# Editing an antibody Fv against a DUF4440 protein

The target is a DUF4440 domain-containing protein from Bacteroidota: MKTTPVLQLHKELLAAIAAKNEPFLREHIRQEFLFTSANADVLNKEAFVKGFAMNPALKLPLFEPSGQQVIMVNETAIVTAVVHINIIRGNNAPEELWERITETYIQDKGQWKLLASQATFIRR

The starting Fv is: VH: DVQLQESGPGLVKPSQSLSLTCTVTGYSITSGHLWNWIRQFPGNELEWMGYINNRGRTVYNPSLKSRISITRDTSKNQFFLQLNPVTTEDTATYYCARSVDFDYGLAYWGQGTLVTVSA VL: DIKMTQSPSLMSASPGEKVTMTCSASSSINFAYWYQQKPRSSPKPWIYLTDLLNSGVPARFSGSGSGTSYSLTISSMEAEDAATYYCQQADANSSTFGAGTKLEIK

Co-folded model of the target and the binder:
């Protein structure tokens, strides 16, 4: 199987989070989605989309993945990446963060969709 | 399993300092989140007092900012409330609570400790 | 500083009745949070991000609203739902609670 489609979706999903592109997020994230934050919180799809991605009080002027690795088994793909993050909370000063993420994708009728994601803080 | 437990004196005299401790188990206060103090007055009104985050930054309710200090001891996994000076109007049940740093809901609460301010 | 106004301050309902209580913000907020409190207990997280139920909250509860107007609804009152409910707004820099709605069983 080719890795290019799932790597492209991975980049597009992170860009959609930063751009607050809700239709794209809801189309490409499974209803069963679980996110584990770097603080060990578990969010379902609704909590992730509403409380993080679409939260008007959070801005992500930098949200850039690098160092992607992909493992594919049948119709499942796992992507790991490092994400360089600048986050602005309300009117506060920007905060710089580095996270390693692991994402699980499944094919749904020939289309890749995100099923799970987990983040871990990288100390610099 | 995150648990929060308040402790401190239950009786304080007016014009003195109120000092409370929140002891946290099951999660390191330096790993993430917001560590809040809330109080509930005898008429059941709730007031958010402020928080300290995982890096030691504090945010206070403007109504209290001249009297409040929130600090921590990361080696004991504890954070503290100081309110100075107090009056009888500071009589309340004091709670510590944890919130997440993107939605700010108070997901974990301690059991609360009553502090009476009386002469 | 955003004031949260809850209405009514006191209400009662018979088993099986639909219950709706409201919370108004003095200016637009992004989300409302709701807490249930019974006597001699700490407030319990009930509804977060306006309409998401906390773990263990019965499905008969729902939240709704946007802008300055928010509500908590119980589709069919049960005796265990008798409690005081508080709404809250919160962001990175401040948080305020409503004064509460006390709900009693008839």
């Amino acid at each position: 199987m080719k890795t290019t489609p799932v790597l492209q979706l991975h980049k597009e999903l992170l860009a959609a989070i930063a751009a607050k592109n809700e239709p794209f997020l809801r189309e490409h994230i499974r209803q069963e989605f679980l996110f584990t934050s770097a603080n060990a919180d578990v969010l379902n799809k609704e909590a992730f989309v509403k409380g993080f991605a679409m939260n008007p009080a959070l801005k992500l002027p930098l949200f850039e993945p690098s160092g992607q690795q992909v493992i594919m088994v049948n119709e499942t793909a796992i992507v790991t990446a490092v994400v360089h993050i600048n986050i602005i909370r309300g009117n506060n000063a920007p905060e710089e963060l580095w996270e390693r993420i692991t994402e699980t994708y499944i094919q749904d009728k020939g289309q890749w969709k995100l099923l799970a994601s987990q983040a871990t803080f990288i100390r610099r | 399993d995150v648990q929060l437990q308040e402790s401190g004196p239950g009786l304080v005299k007016p014009s003195q300092s109120l000092s409370l401790t929140c002891t946290v188990t099951g999660y390191s206060i330096t790993s993430g989140h917001l560590w809040n103090w809330i109080r509930q007055f005898p008429g059941n009104e709730l007031e958010w007092m402020g928080y300290i985050n995982n890096r030691g930054r504090t945010v206070y309710n403007p109504s209290l900012k001249s009297r409040i200090s929130i600090t921590r001891d990361t080696s004991k996994n504890q954070f503290f409330l100081q309110l100075n000076p107090v009056t009888t109007e500071d009589t309340a049940t004091y709670y510590c609570a944890r919130s997440v740093d993107f939605d700010y809901g108070l997901a974990y609460w301690g059991q609360g400790t009553l502090v009476t301010v009386s002469a | 500083d955003i004031k949260m106004t809850q209405s009514p301050s006191l209400m009662s309902a018979s088993p099986g009745e639909k219950v709706t209580m409201t919370c108004s913000a003095s200016s637009s907020i992004n989300f409302a949070y709701w807490y249930q409190q019974k006597p001699r207990s700490s407030p319990k997280p009930w509804i977060y991000l306006t309409d998401l139920l906390n773990s263990g909250v019965p499905a008969r509860f729902s939240g709704s609203g946007s802008g300055t107007s928010y509500s908590l609804t119980i589709s069919s009152m049960e005796a265990e739902d008798a409690a005081t409910y508080y709404c809250q707004q919160a962001d990175a820099n401040s948080s305020t609670f409503g004064a509460g709605t006390k709900l009693e069983i008839k």

The site spans helical residues (E46, A47, K50, G51, F52), strands (F35, S37, D41, L43, E95, F121) and loops (including N39, N55, P56, L58 and R89). Binder residues are marked VH or VL and numbered sequentially along each chain; unmarked residues are the target's.

All structures and binding effects here are computed, not measured. Each candidate is compared with the reference, the best design so far.

## VH Y104G and VL Y48F

Problem: VH Y104 grazes R89, and framework residue VL Y48 grazes A47. Are these edits likely to strengthen binding?

Solution: No, they probably weaken it greatly. Neither replacement keeps steady contact. Such light contacts explain little, though glycine may loosen CDR-H3.

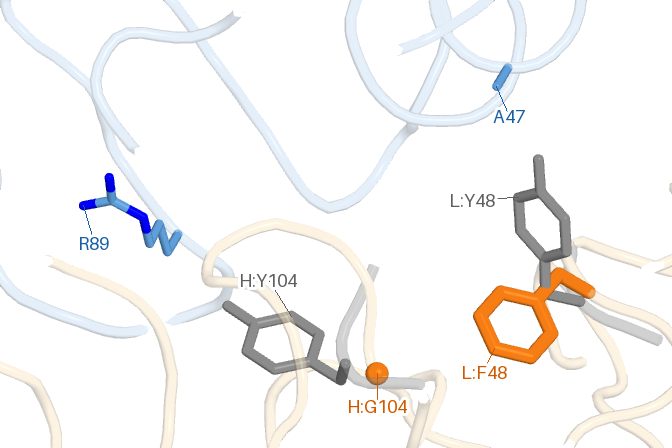
VL Y48F and VH Y104G appear with A47 and R89, old side chains in gray, new in orange and target residues in blue. Dashes in these pictures mark polar contacts in a single prediction; a bond that most other predictions lack is treated as absent in the text.

## VL L49D and VL L52Y

Problem: VL L49 packs against G51 and hydrogen-bonds to K50 through the backbone; VL L52 rests on E46 and A47. Do the edits leave binding unchanged?

Solution: No, predicted binding falls sharply. No reliable pose emerges. Charge or extra bulk may fit poorly against this helix.

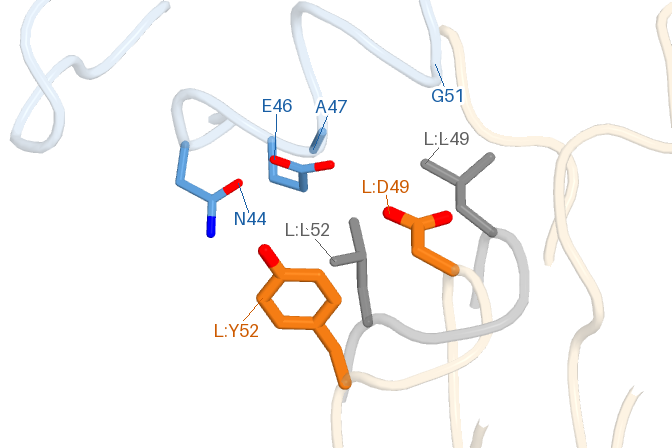
VL L52Y and VL L49D are shown with E46, A47 and G51.

## VH D101R and VL N30R

Problem: VH D101 makes a salt bridge and backbone hydrogen bond with R89; VL N30 lies against P56. Is this candidate likely to gain or lose affinity?

Solution: It likely loses a great deal. Its pose is uncertain, and repulsion between VH R101 and R89 may contribute.

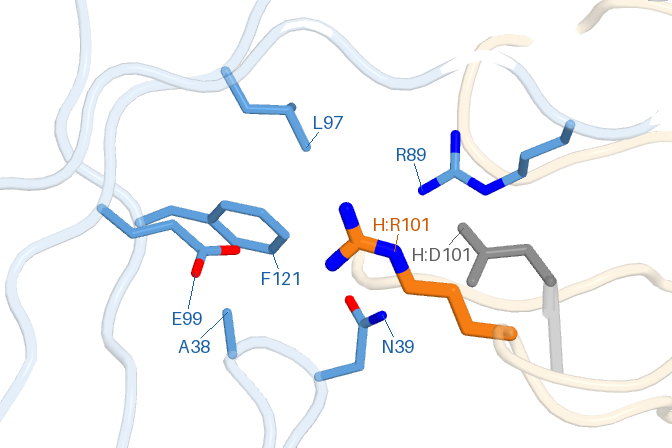
VH D101R is shown with N39, R89 and E99.

## VH L34D and VL N93D

Problem: VH L34 has no steady target contact, and VL N93 brushes N92. Are two aspartates tolerated without loss of affinity?

Solution: Yes, and predicted affinity improves. VH D34 forms a salt bridge with R89, VL D93 still brushes N92, and VL F31 gains packing on K50. The charge pairing may help, but neither edit is tested alone. Both carry forward into the new reference.

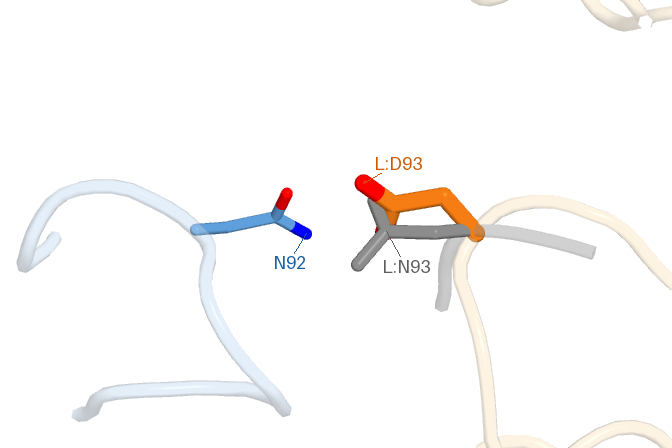
VL N93D is shown with N92.

## VH S31D and VL L49N

Problem: VH S31 skims N39 and F121, while VL L49 holds K50 and G51. Does this candidate bind more or less avidly than the reference?

Solution: Much less avidly, by prediction. VH D31 stays peripheral, and VL N49 only skims the helix, without the backbone hydrogen bond. Losing leucine's fit is a plausible cause.

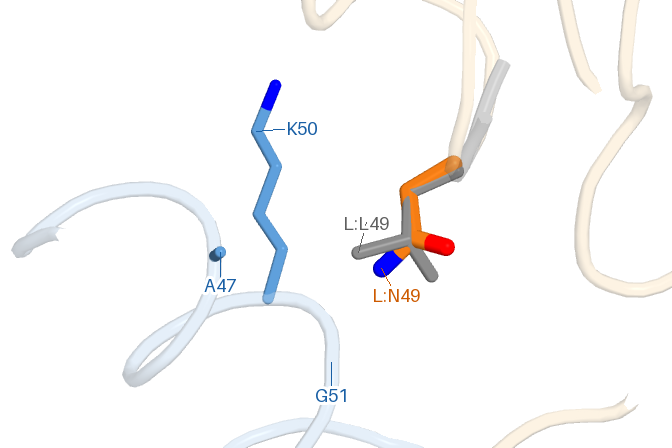
VL L49N is shown with A47, K50 and G51.

## VH D101N and VH Y104I

Problem: In the current reference, VH D101 packs and hydrogen-bonds along S37, N39 and D41, despite sharing D41's charge. VH Y104 has no steady contact. Are these edits likely to strengthen binding?

Solution: No, they probably weaken it. VH N101 only grazes N39 and R89, and VH I104 makes no lasting contact. Despite new contacts elsewhere, the lost hydrogen bonds may outweigh any relief of repulsion.

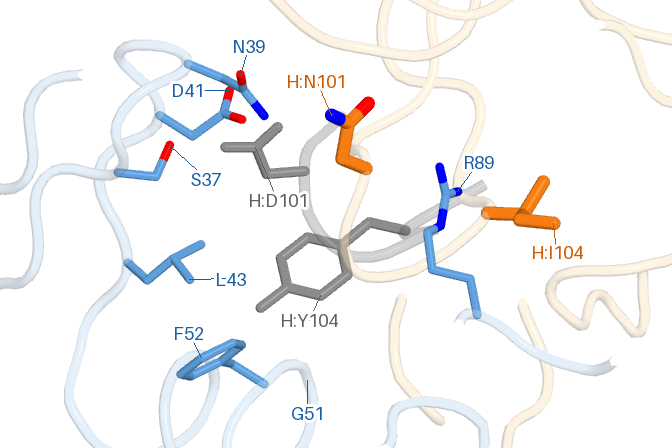
VH D101N and VH Y104I are shown with S37, N39, D41 and R89.

## VH V100N and VL L52H

Problem: VH V100 brushes D41, and VL L52 packs against E46 and A47. Do the edits leave binding unchanged?

Solution: No, predicted binding drops steeply. VH N100 still brushes D41, VL H52 merely skims the helix, and VL F31 leaves P56. New CDR-H2 contacts apparently cannot offset the lost packing.

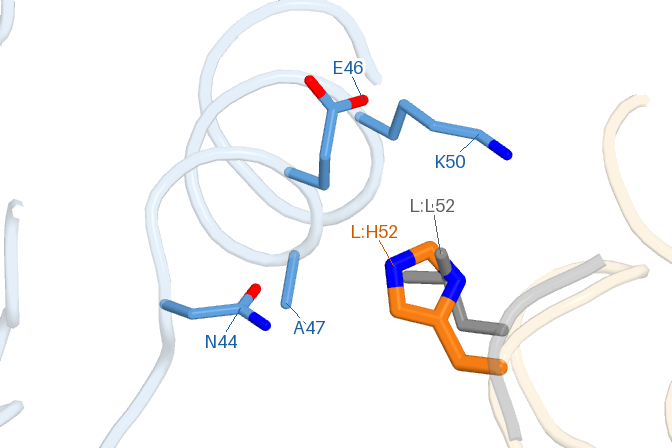
VL L52H is shown with N44, E46, A47 and K50.

## VH F102Y and VL L49P

Problem: VH F102 nestles among F35, L43, F52 and L58; VL L49 has its backbone bond to K50. Is affinity likely to rise or fall?

Solution: It likely falls a long way, and no dependable pose is found. Proline lacks an amide hydrogen and restricts the backbone, so it may disrupt CDR-L2; tyrosine's share is unresolved here.

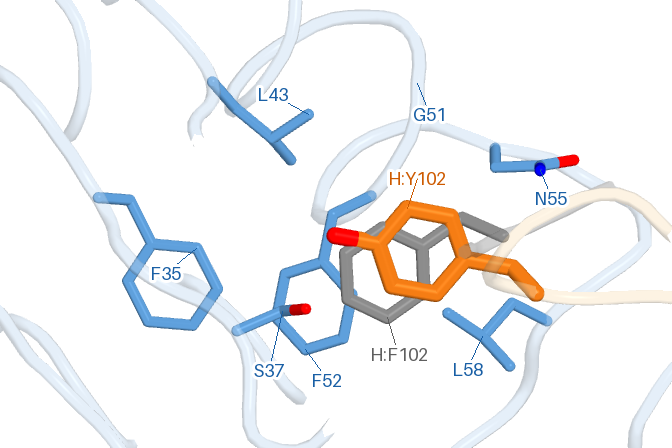
VH F102Y is shown with F35, L43, F52 and L58.

## VL Y48D and VL L49M

Problem: VL Y48 grazes A47, and VL L49 contacts K50 and G51. Are the edits tolerated without loss of affinity?

Solution: No, much of the predicted affinity is lost. VL M49 keeps the backbone bond and packs well, but VL D48 makes no steady contact and VL F31 leaves N55 and P56. The framework aromatic may support the neighboring loops.

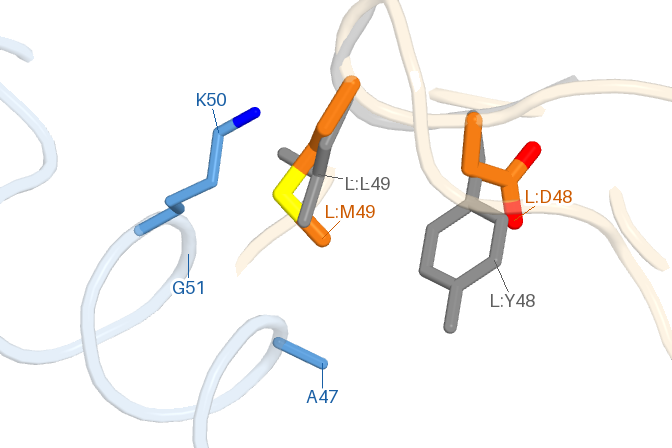
VL L49M and VL Y48D are shown with A47, K50 and G51.

## VH Y27P and VH F102Y

Problem: VH Y27 hydrogen-bonds to the N39 backbone, and VH F102 occupies the hydrophobic patch. Does this candidate bind more or less avidly?

Solution: About equally, by prediction, so the reference stays. VH P27 loses contact and the VH D34 salt bridge disappears, while VH Y102 keeps the patch and adds a backbone bond to N55. Tyrosine can apparently fit, casting suspicion on VL L49P earlier.

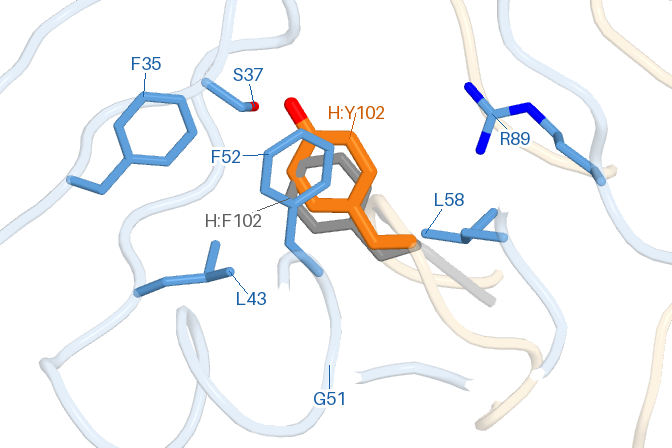
VH F102Y is shown with F35, S37, L43, F52 and L58.

## VH Y51E and VH F102L

Problem: VH Y51 has no steady target contact; VH F102 covers F35, L43, F52 and L58. Are these edits likely to strengthen binding?

Solution: No, they probably weaken it severely. VH L102 reaches only F52 and L58, suggesting that the patch needs a broad ring. VH E51 makes no steady contact but could disturb the Fv itself.

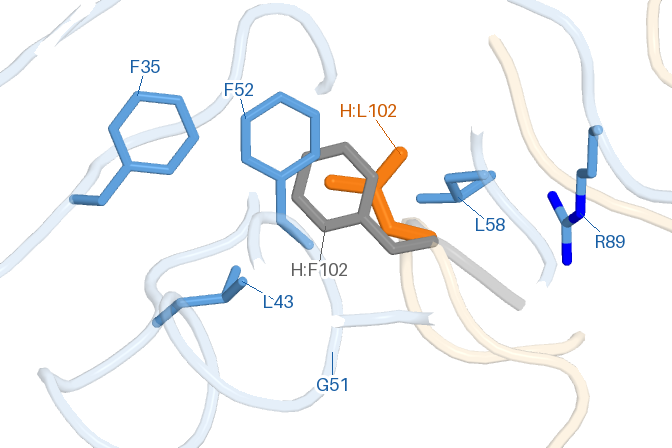
VH F102L is shown with F35, L43, F52 and L58.

## VH G32D and VH D101N

Problem: VH G32 grazes N39, while VH D101 bonds to S37, N39 and D41. Do the edits leave binding unchanged?

Solution: No, predicted binding falls far. VH D32 hydrogen-bonds to N39, but VH N101 disengages, VH Y27 loses N39 and VH D34 loses R89. Asparagine again seems unable to replace this aspartate, though replacing glycine may also strain CDR-H1.

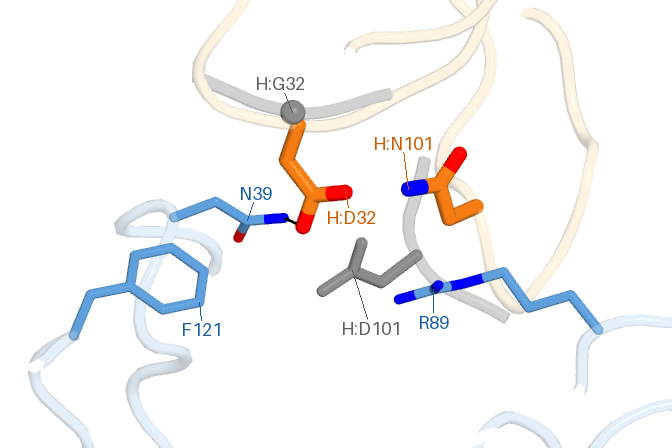
VH D101N and VH G32D are shown with N39, R89 and F121, the old binder laid onto the new pose.

## VH S31L and VH R57N

Problem: VH S31 skims N39 and F121, and VH R57 has no steady contact. Is this candidate likely to gain or lose affinity?

Solution: It likely gains. VH L31 packs against N39 and F121, VH N57 stays clear, and VH R55 adds packing on E95. Leucine plausibly covers aromatic surface beyond serine's reach, although its effect is not isolated. Both edits join the reference.

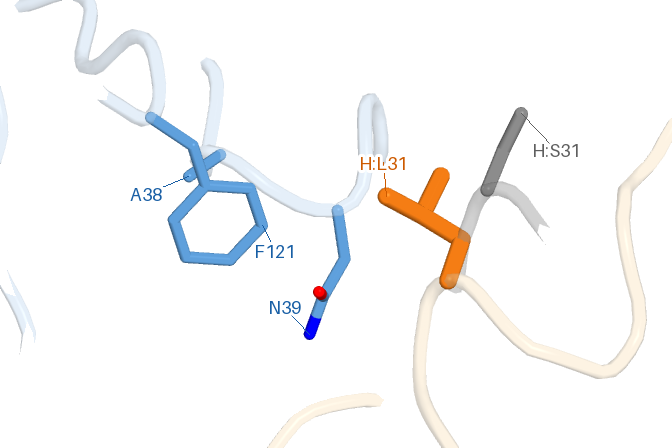
VH S31L is shown with A38, N39 and F121.

## VH D34M and VH D103F

Problem: VH D34 pairs with R89, and VH D103 hydrogen-bonds to N55. Are hydrophobic replacements tolerated without loss of affinity?

Solution: Yes, predicted affinity holds about level, and the reference stays. VH M34 loses contact, while VH F103 packs against L43 and G51. That packing may compensate, or the salt bridge may contribute little.

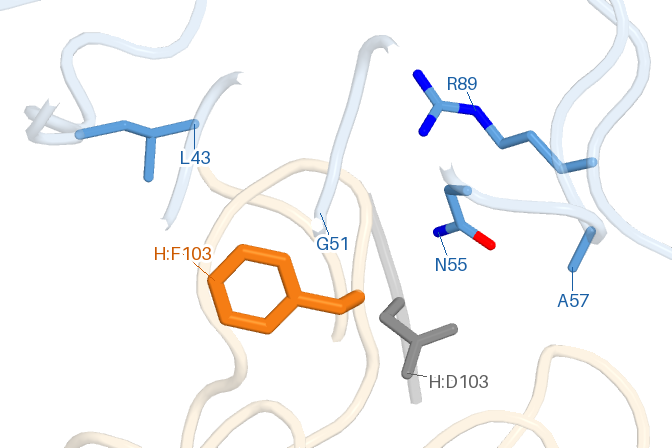
VH D103F is shown with L43, G51 and N55.

## VH L31E and VH Y104I

Problem: VH L31 packs against N39 and F121, and VH Y104 now rests on R89. Does this candidate bind more or less avidly?

Solution: Less avidly, by prediction. VH E31 only skims its neighbors, and VH I104 loses R89. A carboxylate probably suits F121 poorly, but either loss could matter.

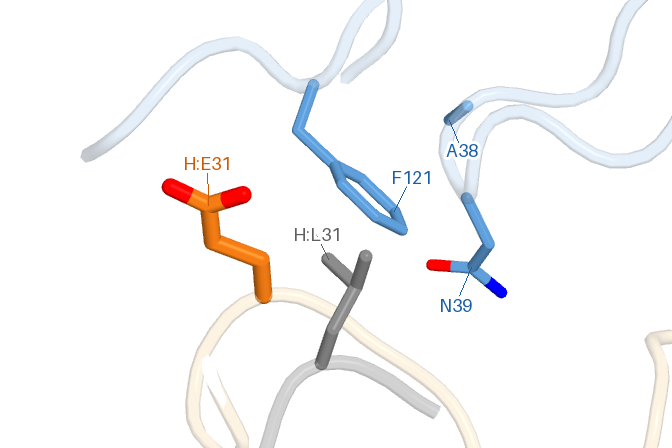
VH L31E is shown with A38, N39 and F121.

## VL N30D and VL L52I

Problem: VL N30 lies against P56, and VL L52 against E46 and A47. Are these edits likely to strengthen binding?

Solution: No, they probably weaken it. Both replacements keep their partners, and VH Y104 gains a hydrogen bond to R89, so the contacts do not explain the decline.

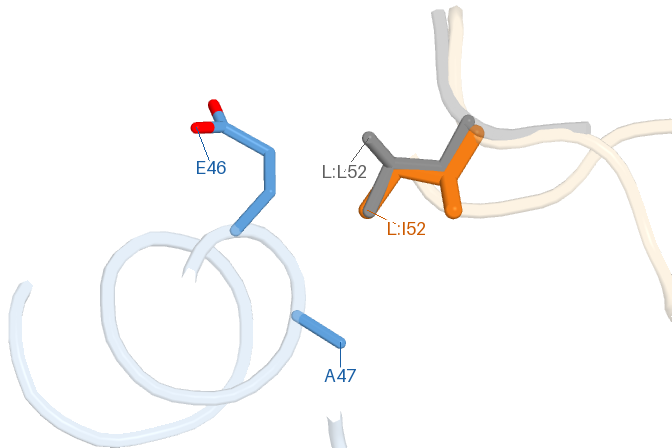
VL L52I is shown with E46 and A47.

## VH R98E and VL D51N

Problem: VH R98 forms a salt bridge with D41, as VL D51 does with K50. Do the edits leave binding unchanged?

Solution: No, predicted binding goes down. VH E98 disengages, VL N51 keeps a hydrogen bond to K50, and VH F102 leaves F35, S37 and L43. The charge pairs may help seat the Fv.

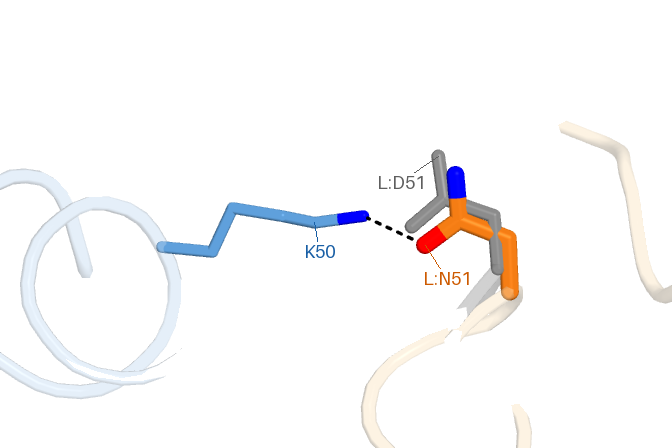
VL D51N is shown with K50.

## What the target wants

The best design carries VH S31L, VH L34D, VH R57N and VL N93D. It has a confidently modelled interface and is predicted to bind better than the start: VH: DVQLQESGPGLVKPSQSLSLTCTVTGYSITLGHDWNWIRQFPGNELEWMGYINNRGNTVYNPSLKSRISITRDTSKNQFFLQLNPVTTEDTATYYCARSVDFDYGLAYWGQGTLVTVSA VL: DIKMTQSPSLMSASPGEKVTMTCSASSSINFAYWYQQKPRSSPKPWIYLTDLLNSGVPARFSGSGSGTSYSLTISSMEAEDAATYYCQQADADSSTFGAGTKLEIK

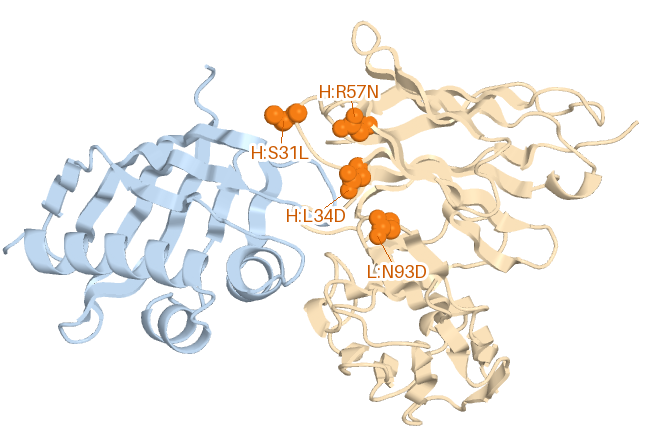
The final complex shows the target in pale blue, the binder in pale orange and the changed side chains as orange spheres.

The predictions favor an aromatic ring at VH 102 over F35, L43, F52 and L58, leucine at VH 31 against F121, and leucines at VL 49 and VL 52 along the helix. They also favor VH D101 hydrogen-bonding to S37 and N39, and complementary charges: VH R98 with D41, VL D51 with K50 and VH R55 with E95. VH D34 pairs with R89 but appears replaceable.

The predictions disfavor acids at VH 31, polar residues or proline at VL 49, a smaller side chain at VH 102, and replacing VH D101, VH Y104 or VL Y48. Because every edit comes with a partner, these preferences remain inferences.